A phenylalanine on one of the target's helices makes a natural landmark for this binding site. In the starting model, side chains from CDR1, CDR2 and the framework of a 116-residue nanobody gathered around its ring. The target was a bacterial PIN domain-containing protein. All the structures and binding effects here are computed estimates, which only experiments could confirm.

Target sequence: MNHTPYPVVLDACVLYPSFLRDLLIRLGLTGLYQPKWSAIIENEWQRHLLANRTDLTEDQIQRTAMLMNKAVPDAMVTGFEPLIDSIDLPDVDDRHVAAAAVRSNAEIIVTFNLKDFLAPALDAFGIEALHPDDFG

Starting nanobody: QVQLQESGGGLVQPGGSLRLSCAASGDVSSLVIMGWYRQSPGKQRELVATISSSGITYHVYSVKGRFTISRENAKNAWYLQMNSLKPEDTGVYYCHAFSGRMKDSWGQGTQVTVSS

Backbone model:
């Protein structure tokens, strides 16, 4: 049976580990879901990799992001920034993830940090946060 | 802060076995992925295996079927059982832990040498 794959926003923390990033992208390429991310999400995991992984160069990290966007050309969400301040989440630094989900009509955010995406704020938009172990 | 201490490296003949151990201390409740990386001289550090906080494992293709990662929750420890070792497995092995806040913790490294 054919069905439209669901948009799913991938938080920076699940894109940071290379093996998990690769697994999640491969799953999206099979058509099980549509991976979504933003420039803010991309900059976040790139910044943390550069700070934490002294064995990686900025060029290698930028090449990784380029290859991700080439593999999933429809993943990049734009136009969500005006929504950020309207999202009532405990940590203001997580609002951009939820805003990207609203903008892309995603019903799922995949993240390790479930408590940062408390249900009342997301229930208003029909969005659920899932741990990557539960998503796959 | 999480501190990692590994042990169990050494010199072994091809076809032999070793078991690496990693013990974690500090803020261990934040850890979501634990694992092992290795680095051969002149090469970049590469992933070998991971285990999630829920017990889901991943092994890179080159070690799948030969290496097994496991975890002992009560001791905040994880292990790498390395069987059927080959010369290309030679390198410095680092235990690794990852928190959901995008923080990496690394051990000091332990040398594994597979040579006749």
């Amino acid at each position: 049976m054919n069905h439209t794959p669901y948009p799913v926003v991938l938080d920076a923390c699940v894109l940071y580990p290379s093996f998990l990033r690769d697994l999640l992208i491969r799953l999206g390429l099979t058509g099980l879901y549509q991976p979504k991310w933003s420039a803010i999400i991309e900059n976040e995991w790139q910044r943390h990799l550069l700070a934490n992984r002294t064995d990686l160069t900025e060029d290698q990290i930028q090449r990784t992001a380029m290859l991700m966007n080439k593999a999933v050309p429809d993943a990049m969400v734009t136009g969500f920034e005006p929504l950020i301040d309207s999202i009532d989440l405990p940590d203001v630094d997580d609002r951009h993830v939820a805003a990207a989900a609203v903008r892309s009509n995603a019903e799922i955010i995949v993240t390790f940090n479930l408590k940062d995406f408390l249900a009342p704020a997301l229930d208003a938009f029909g969005i659920e946060a899932l741990h990557p172990d539960d998503f796959g | 802060q999480v501190q990692l201490q590994e042990s169990g490296g050494g010199l072994v003949q091809p076809g032999g076995s070793l078991r690496l151990s990693c013990a974690a201390s500090g803020d261990v409740s934040s850890l979501v992925i634990m694992g092992w990386y290795r680095q051969s001289p002149g090469k970049q550090r590469e992933l070998v295996a991971t285990i999630s906080s829920s017990g889901i494992t991943y092994h890179v293709y080159s070690v799948k079927g030969r290496f097994t990662i496991s975890r002992e929750n009560a001791k905040n420890a994880w292990y790498l059982q390395m069987n059927s070792l080959k010369p290309e497995d030679t390198g410095v092995y680092y235990c690794h832990a990852f928190s959901g806040r995008m923080k990496d913790s690394w051990g000091q490294g332990t040398q594994v040498t597979v040579s006749s």

Numbering runs sequentially along each chain and follows no antibody scheme. The landmark was the target's F19. Nearby, the nanobody's CDR1 met target F112, CDR2 reached target D133, and CDR3 set M102 among the target's A12, C13, Y16, E44, W45 and H48.

A script chose the edits, all in the nanobody. Each mutant was built from and compared with the best design so far, called the template.

## Mutant 1: S54R and I56V

Both edits fell in CDR2, where S54 hydrogen-bonded to the target's D133 and I56 rested against the same aspartate. The pair was predicted to boost binding, and this mutant became the template.

R54 lay against target H131 and formed a salt bridge with D134, while the smaller V56 kept the contact with D133. A long, positive side chain plausibly suits these adjacent acidic residues, although neither edit was tested alone.

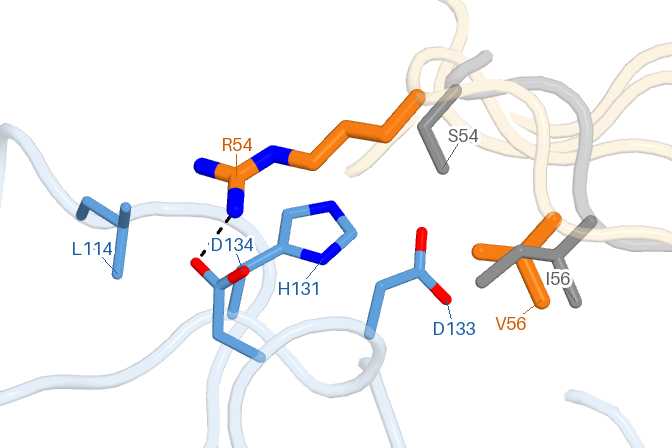
S54R and I56V near the target's H131, D133 and D134, with old side chains in gray, new ones in orange and target residues in blue. The close-ups each come from a single predicted structure, whose polar contacts are dashed; some don't hold up in repeat predictions, and the text doesn't count them.

## Mutant 2: V32I

V32, in CDR1, sat against the ring of target F112, and isoleucine lengthened it by one carbon. Computed binding went down sharply.

The mutant could not be placed on the target with confidence, leaving no contacts to interpret. So large a response to so small an edit hinted that space here was tight.

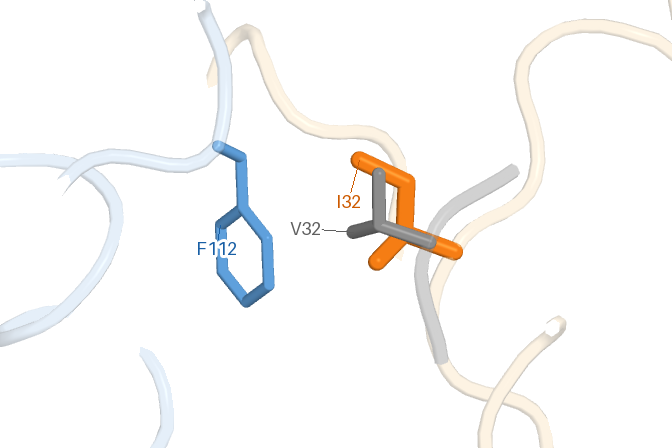
V32I beside the target's F112.

## Mutant 3: V32R and S53Y

This mutant put arginine in place of the valine touching target F112, and tyrosine in place of CDR2's S53, which only grazed target H131. Together they were predicted to be strongly deleterious.

Again no reliable binding arrangement emerged. A long, charged residue seems a poor substitute for a compact hydrophobic one, but the bulky tyrosine may have shared the blame.

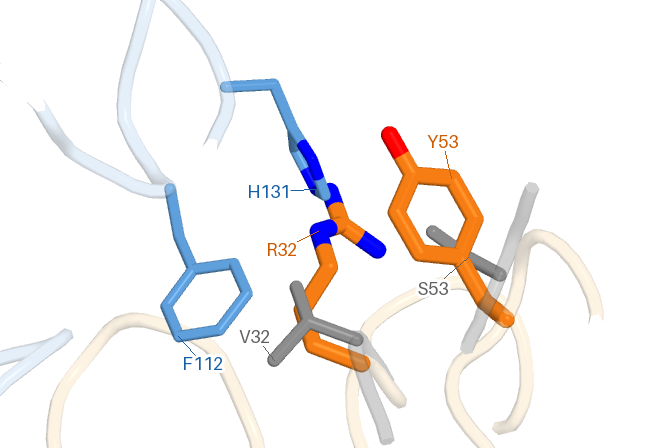
V32R and S53Y with the target's F112 and H131.

## Mutant 4: R54T and D104P

R54T replaced the arginine that met target H131 and D134. In CDR3, D104P replaced an aspartate that leaned on target Y16 and hydrogen-bonded to it. The combination was predicted to diminish binding.

T54 touched and hydrogen-bonded to D133, much as the original serine had bonded there, and P104 contacted target N52. Both the D134 salt bridge and the hydrogen bond to Y16 were gone, and either loss could account for the decline.

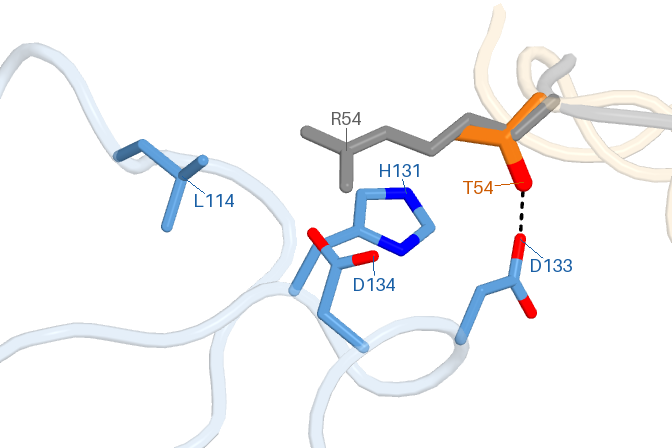
R54T near the target's H131, D133 and D134.

## Mutant 5: V32L

Leucine, which is longer than valine and branches farther from the backbone, was next to face target F112. Computed binding fell steeply.

L32 still touched F112, but CDR3 lost the hydrogen bond from its G100 backbone to target N113 and the salt bridge from R101 to target D116. The extra bulk may have shifted the nanobody enough to separate these polar partners.

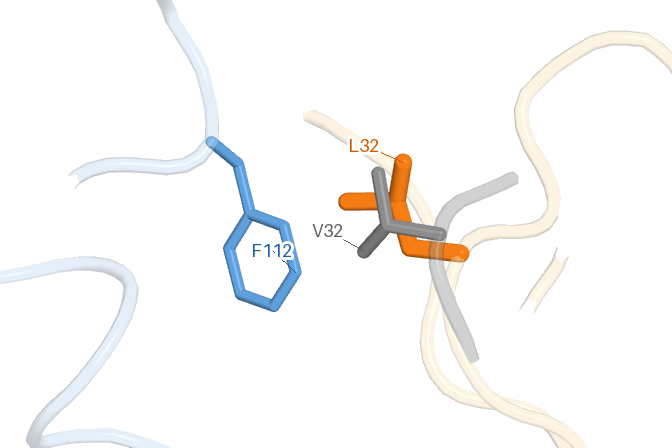
V32L next to the target's F112.

## Mutant 6: D104E

This edit lengthened the CDR3 aspartate that touched and hydrogen-bonded to target Y16, keeping its negative charge. It was predicted to be beneficial, and the template now carried S54R, I56V and D104E.

E104 made the same kinds of contact with Y16, so the contacts alone did not explain the gain. Perhaps the extra methylene let the carboxylate meet the tyrosine hydroxyl at a more comfortable angle.

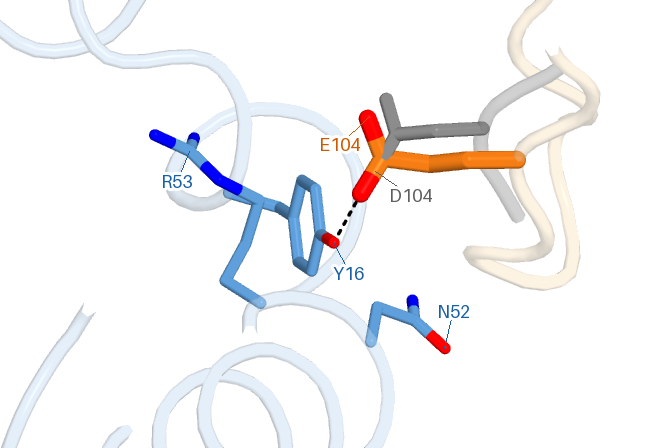
D104E with the target's Y16, N52 and R53.

## Mutant 7: M34R and S53T

M34, in CDR1, had no lasting contact with the target, and S53, in CDR2, only brushed target H131. Changing them to arginine and threonine was predicted to be neutral, so the template stayed as it was.

Neither new residue engaged the target consistently. Both positions probably lay too far outside the working interface for these edits to matter.

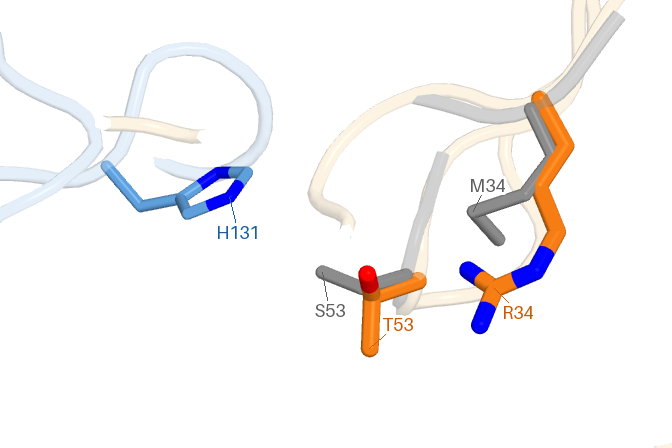
M34R and S53T, shown with the target's H131.

## Mutant 8: S30G and R101K

S30G removed a CDR1 side chain that did not regularly reach the target, while R101K replaced the CDR3 arginine paired with target D116. Computed binding hardly moved, and neither edit was kept.

G30 also stayed clear of the target, and K101 made only glancing contact with target H48, N113 and D116. Keeping a positive charge near the aspartate may have been enough, even without a steady salt bridge.

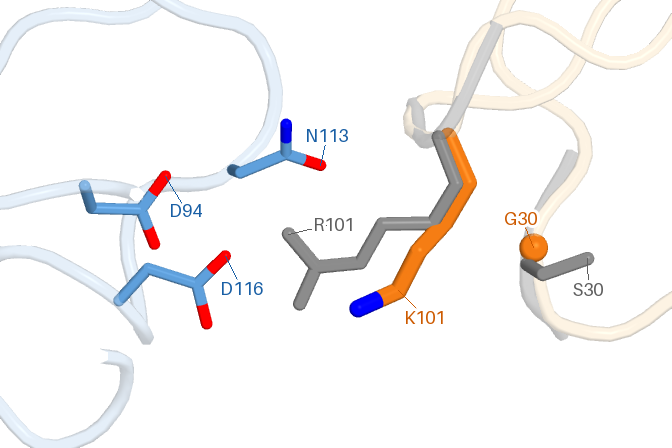
S30G and R101K, shown with the target's D94, N113 and D116.

## Mutant 9: R101K and E104F

Lysine again replaced the arginine that bridged to target D116, this time while phenylalanine replaced the glutamate bonded to target Y16. The pair was predicted to diminish binding greatly.

The modelled complex was too uncertain to read. Since R101K had been tolerated in the previous mutant, suspicion fell on E104F, whose ring could neither carry the charge nor accept the tyrosine's hydrogen bond.

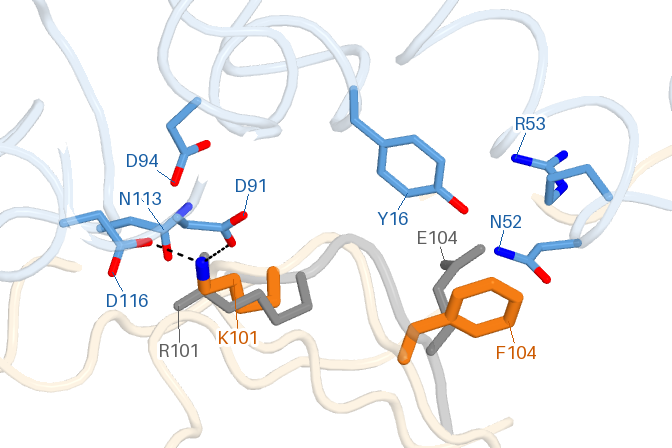
R101K and E104F among target residues including Y16, N52, N113 and D116.

## Mutant 10: T50I

T50, in CDR2, was one of the residues surrounding target F19. Swapping in the larger, more hydrophobic isoleucine was predicted to be deleterious.

I50 kept the contact with F19, but the nanobody's Y58 lost its own. The residues around this ring apparently shared limited room, so enlarging one could displace another.

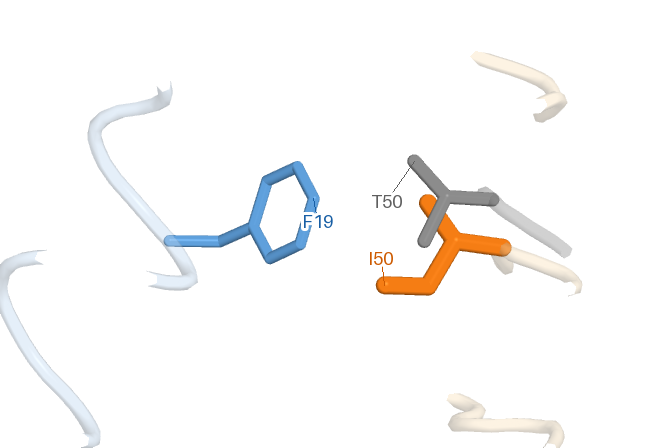
T50I beside the target's F19.

## Mutant 11: S52T and F98Y

S52, in CDR2, hydrogen-bonded to target D133, and F98, in CDR3, lay against target Y16 and P17. The edits added a methyl group to the first and a hydroxyl to the second. Computed binding went down.

T52 kept the hydrogen bond and also pressed against D133. Y98 retained its neighbors, touched target F112 and hydrogen-bonded to the backbone of target C13. These richer contacts did not explain the result, though crowding or the cost of burying a hydroxyl might.

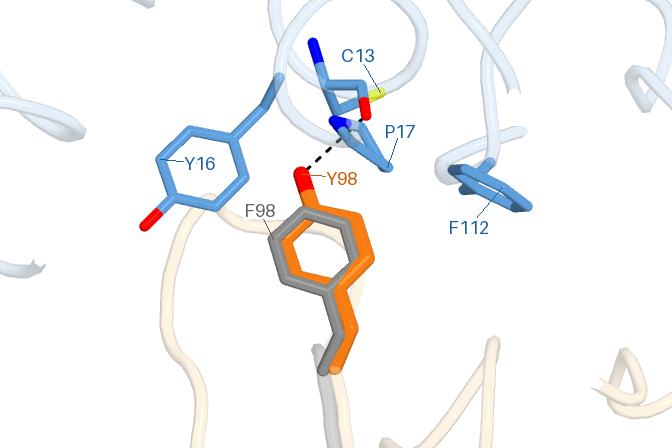
F98Y among the target's C13, Y16, P17 and F112.

## Mutant 12: Y58F and K103G

Y58F took the hydroxyl from a CDR2 ring resting on target F19, and K103G removed a CDR3 side chain that just skimmed target N52. This mutant was predicted to diminish binding.

F58 no longer held steady contact with the target, while G103 remained at the fringe of N52. The lost F19 contact was the visible change, but glycine could also have made CDR3 more flexible, and the two effects could not be separated.

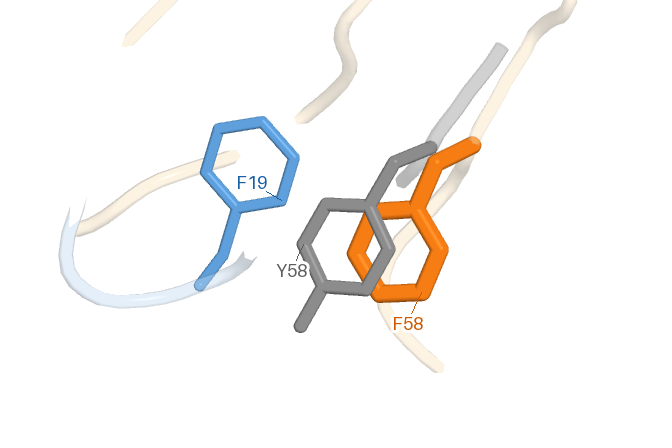
Y58F near the target's F19.

## Mutant 13: V32Y and T50I

Here a tyrosine replaced the valine against target F112, and isoleucine again replaced the threonine against target F19. Computed binding dropped a long way.

Both new residues reached the same partners as before, but the nanobody's I33 lost touch with F19. The decline was greater than with T50I alone, suggesting that the large ring at position 32 added to the damage, perhaps by moving its CDR1 neighbor.

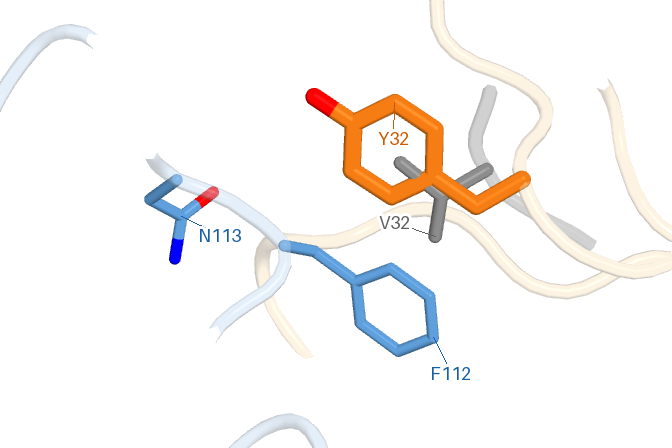
V32Y with the target's F112 and N113.

## Mutant 14: R101K

The arginine that formed a salt bridge with target D116 was now changed to lysine with no accompanying edit. The predicted effect was neutral, and the template kept its arginine.

K101 formed the salt bridge too, so either positive side chain seemed to serve. This strengthened the case that E104F had driven the loss in mutant 9.

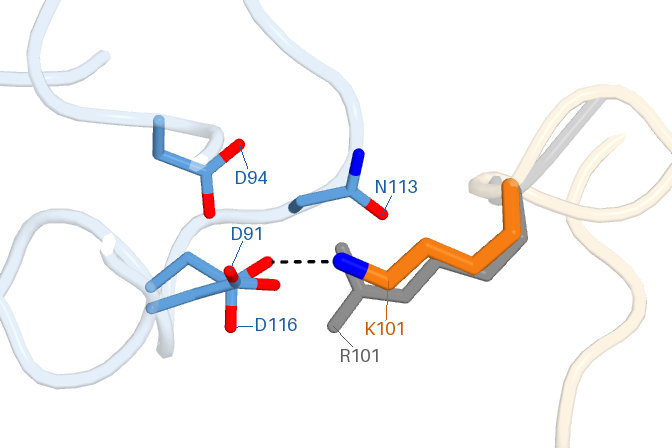
R101K near the target's D94, N113 and D116.

## Mutant 15: V32I

Isoleucine returned to the position touching target F112, now in the template carrying D104E. It was predicted to be strongly deleterious here as well.

This time the model could be interpreted. I32 touched F112, but the nanobody's I33 lost target P17 and its Y58 lost target F19. As with leucine, a larger residue seemed to preserve the local contact at the expense of others.

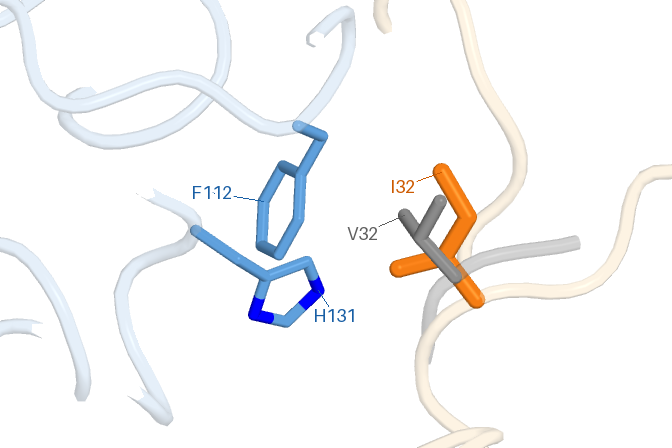
V32I with the target's F112 and H131.

## Mutant 16: T50Y and V56F

Aromatic rings replaced two small CDR2 residues, T50 against target F19 and V56 against target D133. Computed binding declined.

Each ring kept its predecessor's partner, but the nanobody's Y58 again came away from F19. That echoed T50I and fitted the idea of crowding at position 50, although V56F may also have contributed.

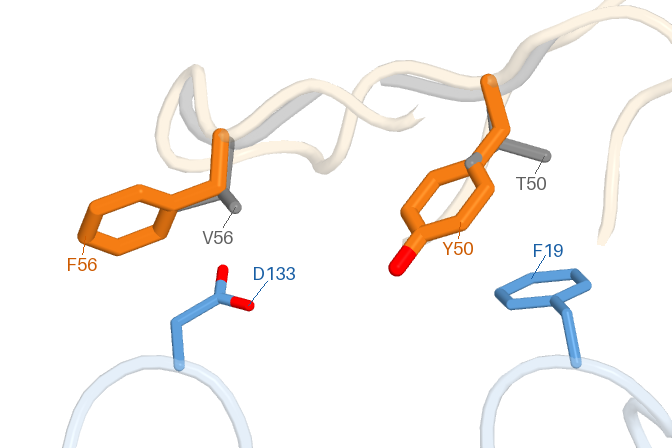
T50Y and V56F with the target's F19 and D133.

## Mutant 17: I33V and F98W

I33V shortened a CDR1 residue that spanned target P17, F19 and F112, while F98W enlarged the CDR3 ring against target Y16 and P17. The pair was predicted to diminish binding severely.

No trustworthy model of the complex resulted. Valine may have left a gap, or tryptophan may have been too large for the space, and this mutant could not distinguish the two.

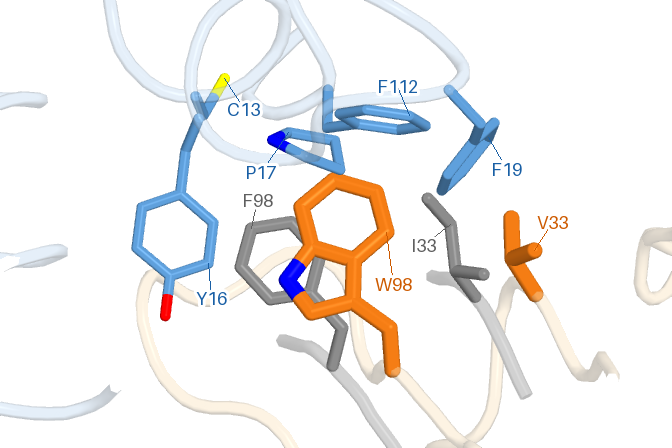
I33V and F98W among the target's Y16, P17, F19 and F112.

## What this target wants from a binder

The best design overall was mutant 6, carrying S54R, I56V and D104E. Its interface was modelled with confidence, and it was predicted to bind far better than the starting nanobody.

Final nanobody: QVQLQESGGGLVQPGGSLRLSCAASGDVSSLVIMGWYRQSPGKQRELVATISSRGVTYHVYSVKGRFTISRENAKNAWYLQMNSLKPEDTGVYYCHAFSGRMKESWGQGTQVTVSS

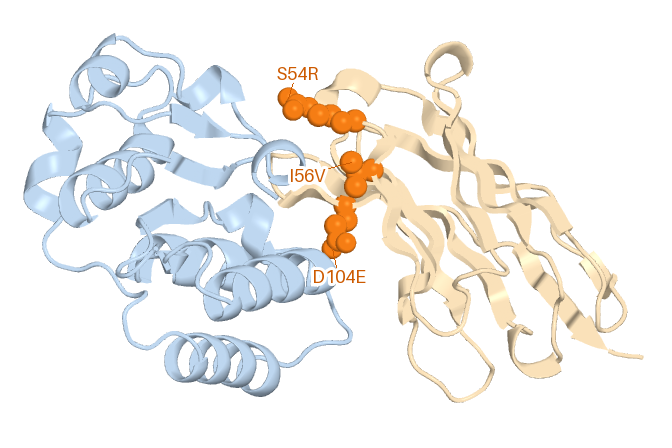
The whole final complex, with the target in pale blue, the nanobody in pale orange and the side chains that differ from the start as orange spheres.

The predictions favored a close, largely hydrophobic fit over the target's Y16, P17, F19 and F112. On the nanobody, that meant compact V32 against F112, I33 spanning P17, F19 and F112, F98 on Y16 and P17, and L47, small T50 and Y58 around F19. M102 filled its pocket and hydrogen-bonded through its backbone to target N52, although neither it nor L47 was ever varied.

Around that core, the predictions favored matched polar partners: S52 bonded to target D133 with V56 alongside, R54 paired with target D134, the G100 backbone bonded to target N113, and arginine or lysine at 101 facing target D116. At 104, glutamate was preferred to aspartate against target Y16.

Above all, the predictions argued for avoiding extra bulk at nanobody positions 32 and 50, where larger residues tended to cost contacts elsewhere. With less certainty, since the evidence came from paired edits, they also discouraged enlarging F98, trimming I33 or Y58, and giving up the hydrogen-bonding side chain at 104.